# Mutating a minibinder against a UPF0033 protein

The target is a UPF0033 domain-containing protein from Halothiobacillus.

Target sequence: MSTLIVDARGLRCPMPLLKARKAISSLKDGAQLEVWATDPGAEADFKAYCEQAGHDLLRMEPGRDEEGATWLKIVLVCRR

Starting binder: SEEEEEEDIDEIMERIIMAAYRLLKRIIAELTGLGEGDPEVRRIVTKILIRLIDALFRIVEAFKRQ

Here is the predicted structure of the unmutated complex.
């Protein structure tokens, strides 16, 4: 089981959404996508994205590194 | 030349989406009477952008399918 990671830290709206949609083009149904984002609106954006696109939003959690924990890890399951 | 097409398409899409974001914020803020930084404006604009982004990628995918 593998997860594709998209690093969108440092990018502002709407770039994290754009990168995520691009990555999804290469994924099969049931594959996981993990997005890393620092944009403060990313939580709401990706909730809306999963709802509208029909992907399953598994979880959102803070990043693990020690750079101040200022980013968000978003995990979704691609549904096609 | 396929490498050049892919890079050009990515850049074009980024430019289109960035321009759409700026324009939609202005439009939605005017229509709602809220400021462009208002969370409700961002929520509405995000819903529109998600559809636009998906449509653009589907168009590109259809053209590359032969």
């Amino acid at each position: 089981m593998s997860t594709l990671i998209v690093d969108a830290r440092g990018l502002r709206c709407p770039m994290p959404l754009l990168k995520a949609r691009k990555a999804i083009s290469s994924l099969k149904d049931g594959a996981q996508l993990e997005v890393w984002a620092t944009d403060p609106g990313a939580e709401a954006d990706f909730k809306a994205y999963c709802e509208q696109a029909g992907h399953d939003l598994l979880r959102m959690e803070p990043g693990r590194d020690e750079e101040g924990a200022t980013w968000l890890k978003i995990v979704l399951v691609c549904r096609r | 030349s396929e490498e050049e097409e892919e890079e050009d398409i990515d850049e074009i899409m980024e430019r289109i989406i960035m321009a759409a974001y700026r324009l939609l914020k202005r439009i939605i803020a005017e229509l709602t009477g809220l400021g462009e930084g208002d969370p409700e404006v961002r929520r509405i604009v995000t819903k529109i952008l998600i559809r636009l982004i998906d449509a653009l990628f589907r168009i590109v995918e259809a053209f590359k399918r032969q």

All structures here are modelled, and their effects on binding are computed rather than measured.

## R42→T + D54→P + F57→K

Problem: On binder helix 2, R42 forms salt bridges with target D39 and D45, D54 pairs with target R21, and F57 covers target L18, R21 and K22. How does replacing them affect binding?

Solution: This candidate is expected to reduce affinity sharply. The binder shifts, T42 rests on target A44 and D45, and P54 and K57 make no lasting contact. Lost charge pairing and packing probably hurt, and proline may distort the helix.

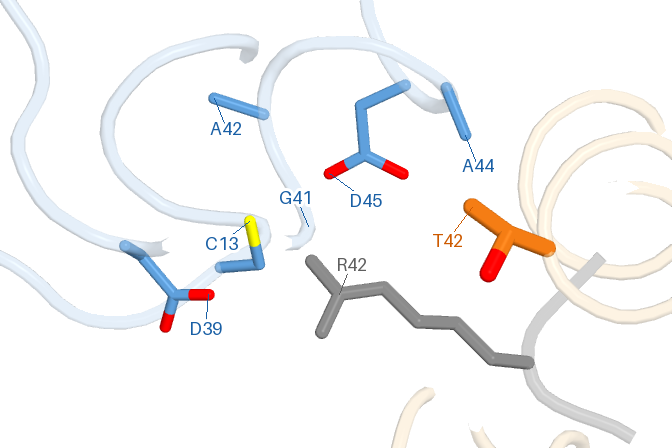
R42→T (old side chain gray, new orange) near target C13, D39, A44 and D45 (blue). Here and below, any dashes link polar atoms that lie close in one sampled model; only those that persist from model to model count as bonds in the text.

## E14→F + D54→N + F57→N

Problem: E14, on binder helix 1, lies against target M15 and L18, while D54 and F57 both engage target R21. What follows from phenylalanine and two asparagines?

Solution: A large loss of affinity is predicted. F14 keeps the same partners, N54 moves to target Q52 and A53, and N57 hydrogen-bonds to target R21. That bond seems a poor substitute for a salt bridge and aromatic packing.

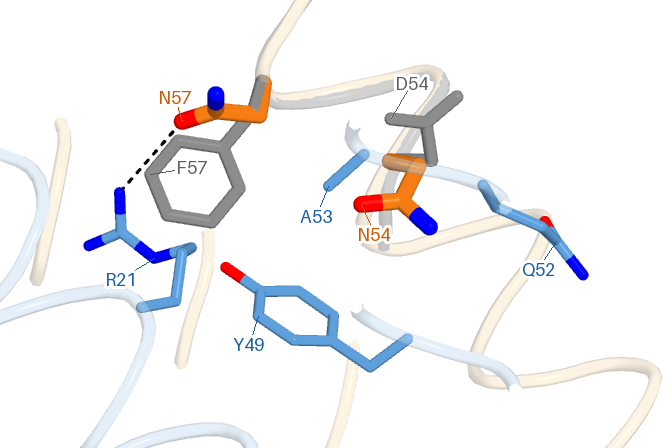
F57→N and D54→N near target R21, Q52 and A53, with the parent overlaid on the new pose.

## I50→Y + F57→Y

Problem: Binder I50 sits against target A48, Y49 and Q52, and F57 against target L18, R21 and K22. Do tyrosines suit these places?

Solution: They are expected to reduce affinity. Y57 keeps its partners, and Y50 reaches target L17 and hydrogen-bonds to the backbone of target D45. However, binder T46, K47 and I53 lose contacts, suggesting that the added bulk displaces neighbours.

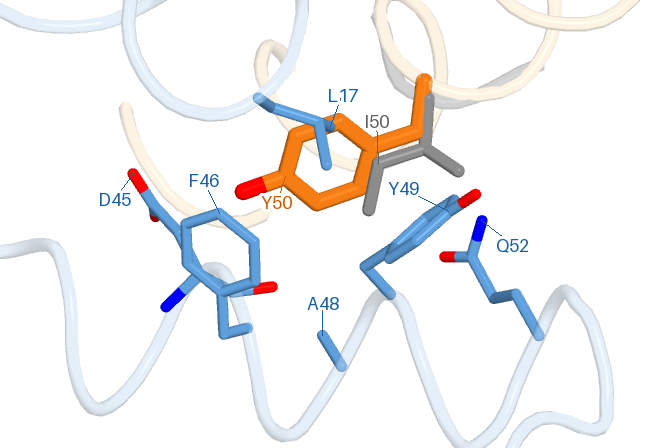
I50→Y among target L17, D45, Y49 and Q52.

## R42→T + I53→V + E61→Q

Problem: Along binder helix 2, R42 pairs with target D39 and D45, I53 contacts target L17, L18 and R21, and E61 bonds with target R21 and S25. How does this candidate fare?

Solution: Predicted affinity falls steeply. In a shifted pose, T42 lacks the salt bridges, V53 only grazes target L18 and R21, and Q61 disengages. Valine may underfill the hydrophobic patch, though its effect is not isolated.

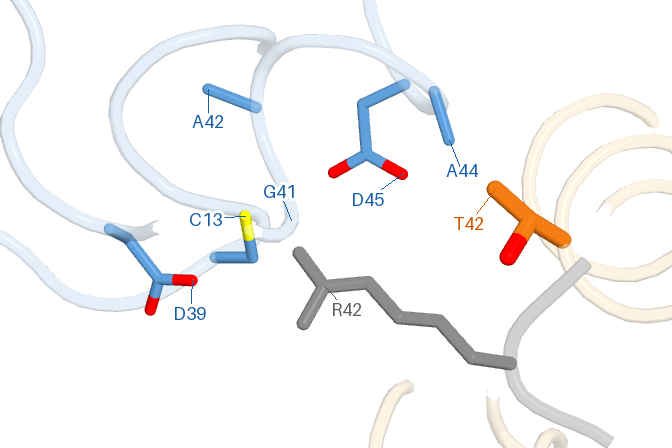
R42→T beside target D39, A44 and D45.

## R42→H + R51→I

Problem: Besides its salt bridges, binder R42 touches target C13 and G41; R51 just brushes target Q52. What if both arginines go?

Solution: The pair is expected to enhance affinity, and this candidate becomes the parent. H42 keeps target C13 and hydrogen-bonds to target D45, while I51 remains peripheral. Histidine appears to be an adequate polar partner, but the contacts do not explain the gain.

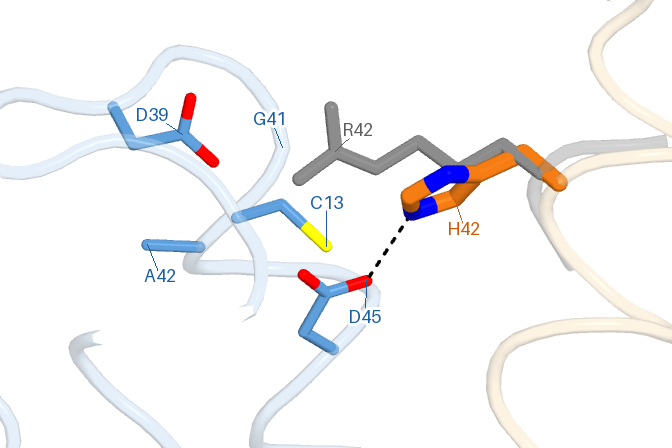
R42→H near target C13, D39 and D45.

## M18→R + Y21→F + K47→R

Problem: On binder helix 1, M18 touches target P14 and M15, and Y21 touches target C13 and P14. On helix 2, K47 has a backbone hydrogen bond with target Q52. Do these mutations matter?

Solution: Affinity is expected to stay about level, so the parent stands. R18 retains only target M15, while F21 and R47 preserve the old contacts, presumably because these need neither the hydroxyl nor lysine specifically.

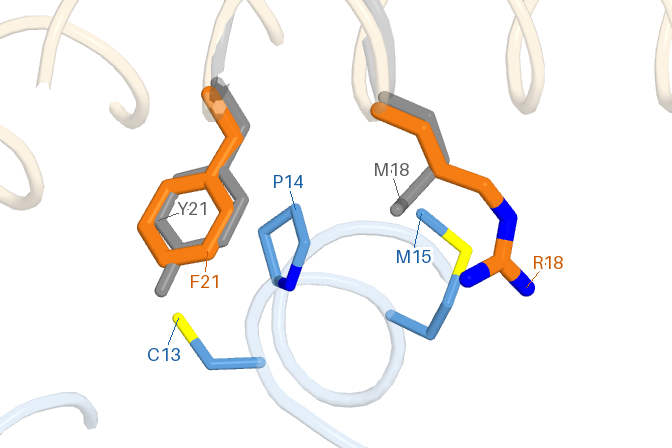
Y21→F and M18→R against target C13, P14 and M15.

## I17→R + K47→W + I51→R

Problem: Binder I17 rests on target P14, while K47 and I51 lie by target Q52. What do arginines and a tryptophan do here?

Solution: They are expected to reduce affinity greatly. The model cannot place the binder reliably, so contacts offer no explanation. Putting a charge against the nonpolar target P14 is one possible cause.

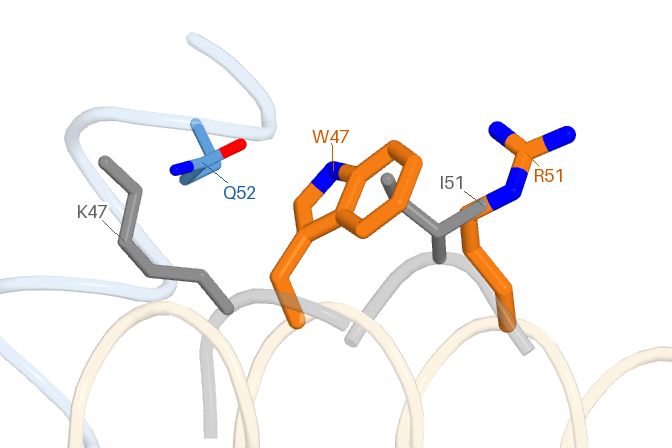
K47→W and I51→R with target Q52.

## Y21→F + T46→V + F57→H

Problem: Binder Y21 meets target C13 and P14, T46 meets target D45, and F57 spans target L18, R21 and K22. How do similarly sized replacements compare?

Solution: Little change in affinity is predicted, and the parent stays. F21 and V46 keep their partners. H57 loses target L18, which binder I17 picks up, but its ring still lies on target R21 and K22, perhaps preserving enough packing.

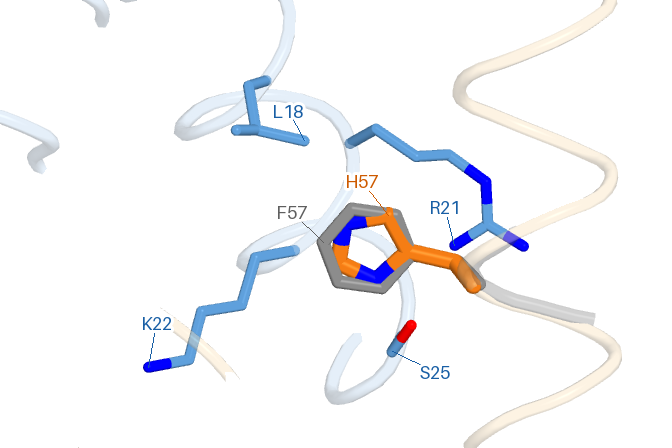
F57→H beside target L18, R21 and K22.

## H42→W + D54→N + E61→L

Problem: Binder H42 contacts target C13 and D45, while D54 and E61 form salt bridges with target R21. What comes of enlarging the ring and removing both acids?

Solution: Expected affinity drops far below the parent's. W42 still bonds to target D45 but leaves C13, N54 only hydrogen-bonds to target R21, and L61 loses contact. Leaving that arginine without a countercharge is a likely cost.

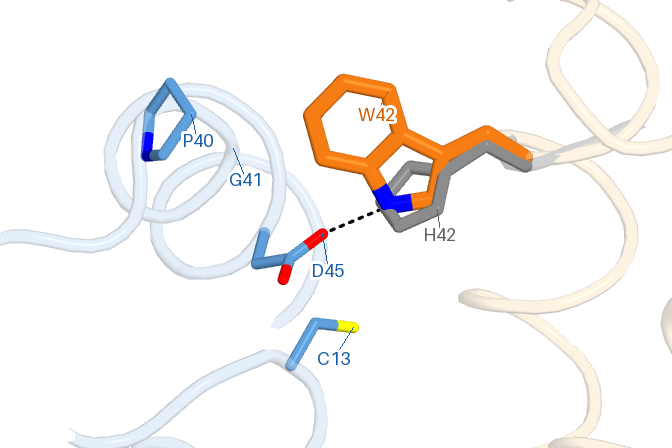
H42→W near target C13, G41 and D45.

## I53→E + D54→N

Problem: Binder I53 sits on target L17, L18 and R21, and D54 pairs with that arginine. Can the acid move back one position?

Solution: The move is expected to reduce affinity severely. E53 takes over the salt bridge and N54 hydrogen-bonds to target R21, but position 53 loses target L17. A carboxylate is probably costly to bury beside leucines.

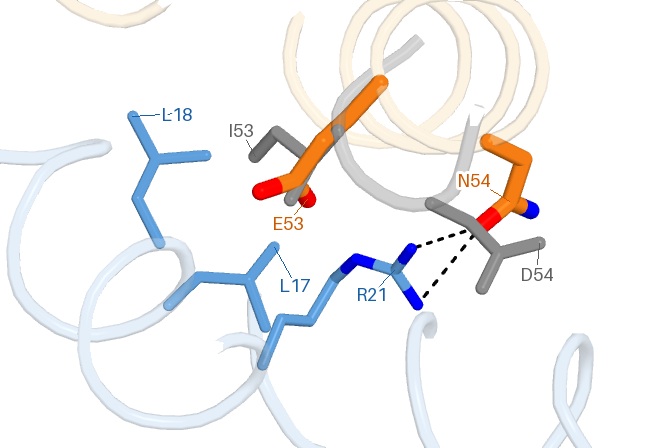
I53→E and D54→N against target L17, L18 and R21.

## D10→E + I53→Y

Problem: D10, on binder helix 1, pairs with target K22, and I53 occupies the target's leucine patch. What happens when both grow?

Solution: Much weaker binding is predicted. E10 keeps the salt bridge, but Y53 loses target L17, and binder E14, I17 and T46 shed contacts. The ring probably fits the patch poorly.

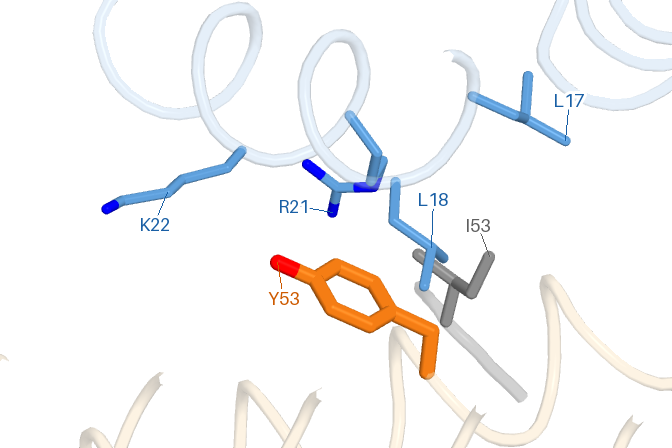
I53→Y near target L17, L18 and R21.

## I17→F + Y21→M

Problem: Binder I17 and Y21 both touch P14 in a target loop. What if the aromatic ring sits at position 17 instead?

Solution: These mutations are expected to reduce affinity. M21 holds target C13 and P14, but F17 switches to target L18 and binder M18 also leaves P14. Thinner coverage of the proline may be responsible.

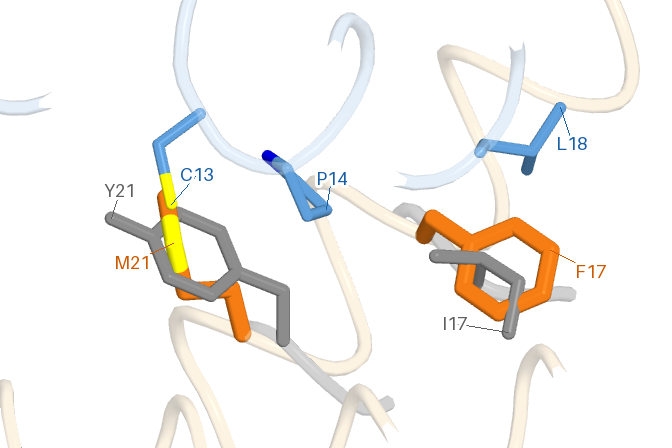
Y21→M and I17→F around target C13, P14 and L18.

## D10→E + E61→S

Problem: Binder D10 pairs with target K22, and E61 bonds with target R21 and S25. What results from lengthening one acid and removing the other?

Solution: Predicted affinity hardly moves, and the parent is kept. E10 maintains the salt bridge while S61 makes no stable contact, suggesting that E61 is dispensable when D54 remains.

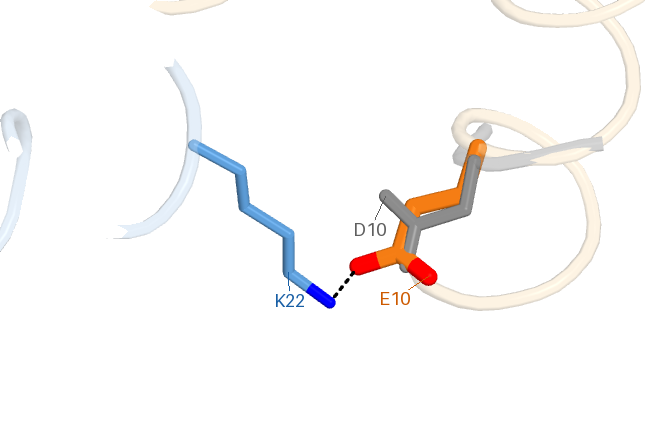
D10→E beside target K22.

## T46→V + L49→M + F63→L

Problem: On binder helix 2, T46 touches target D45, L49 touches target P14, and F63 has no regular partner. How do these nonpolar replacements fare?

Solution: Together they are expected to enhance affinity, giving a new parent. V46 and M49 keep the same partners, L63 stays off the target, and binder I17 gains target L18. Flexible methionine may fit the proline better, but no mutation can be credited alone.

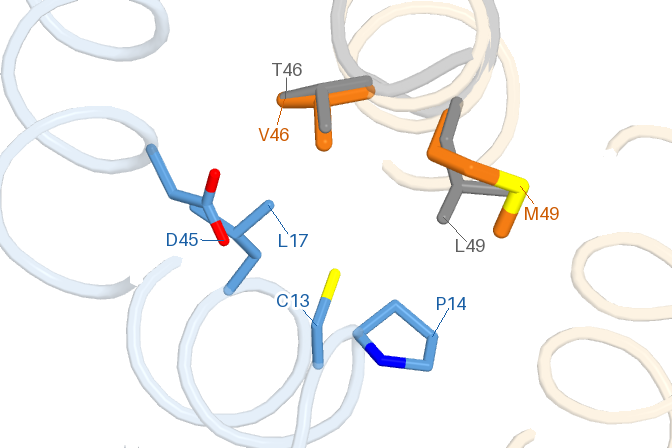
T46→V and L49→M near target P14, L17 and D45.

## E14→A + V46→Q

Problem: Binder E14 lies along target M15 and L18, and V46 against target D45. What does trimming one and extending the other do?

Solution: The candidate is expected to reduce affinity. Q46 adds a hydrogen bond to target D45 and reaches target L17, while A14 loses target L18. Lost packing, or the cost of burying an amide, may outweigh the new bond.

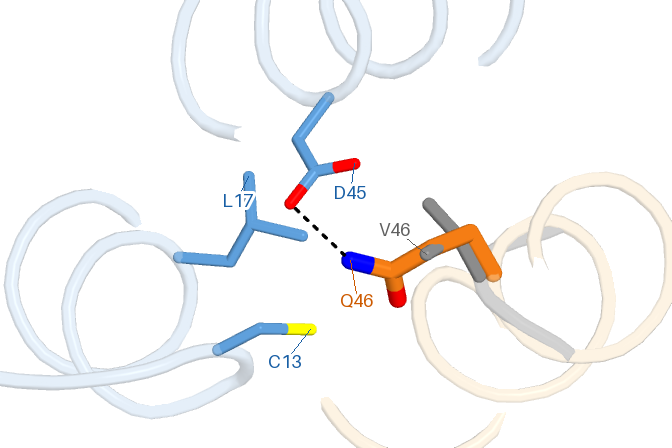
V46→Q among target C13, L17 and D45.

## R58→F + E61→A

Problem: Binder R58 sits near the similarly charged target R21, and E61 now only skims target S25. Does removing their charges matter?

Solution: Essentially unchanged affinity is expected, so the parent remains. Neither F58 nor A61 engages the target, suggesting that both positions are peripheral.

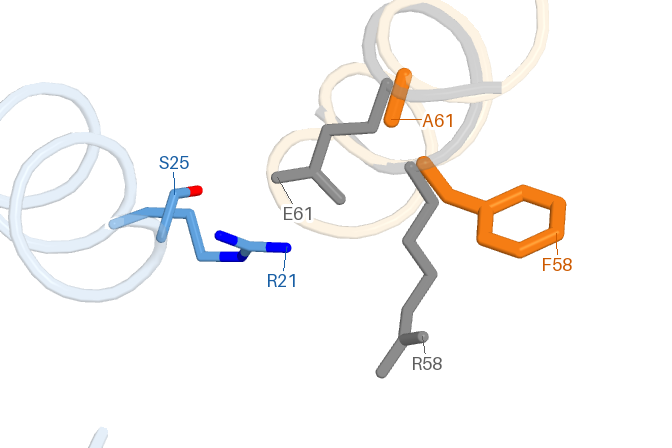
R58→F and E61→A near target R21 and S25.

## R42→H + T46→V + L49→M + R51→I + F63→L

The best design carries these mutations, which are expected to enhance affinity over the start, and its interface is modelled with confidence.

Final binder: SEEEEEEDIDEIMERIIMAAYRLLKRIIAELTGLGEGDPEVHRIVVKIMIILIDALFRIVEALKRQ

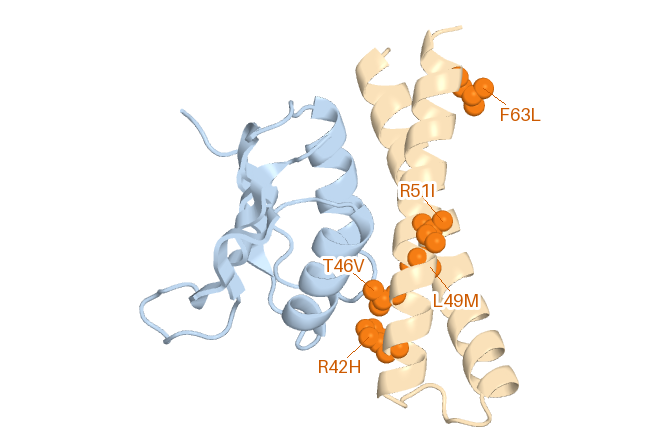
The final complex, with the target pale blue, the binder pale orange and mutated side chains as orange spheres.

The predictions favor a hydrophobic centre: binder I17, M18, Y21 and M49 around target P14, I50 against target Y49, and I53 on target L17 and L18. Around it they favor acids at binder positions 54 and 10 for target R21 and K22, histidine at 42 for target D45, E14 along target M15 and L18, and a ring such as phenylalanine at 57. Binder positions 58 and 61 appear tolerant.

Although the mutations come in groups, the predictions argue against resizing or charging binder I53, enlarging I17 or I50, neutralizing D54, and placing threonine or tryptophan at 42. An added hydrogen bond does not appear to repay lost packing.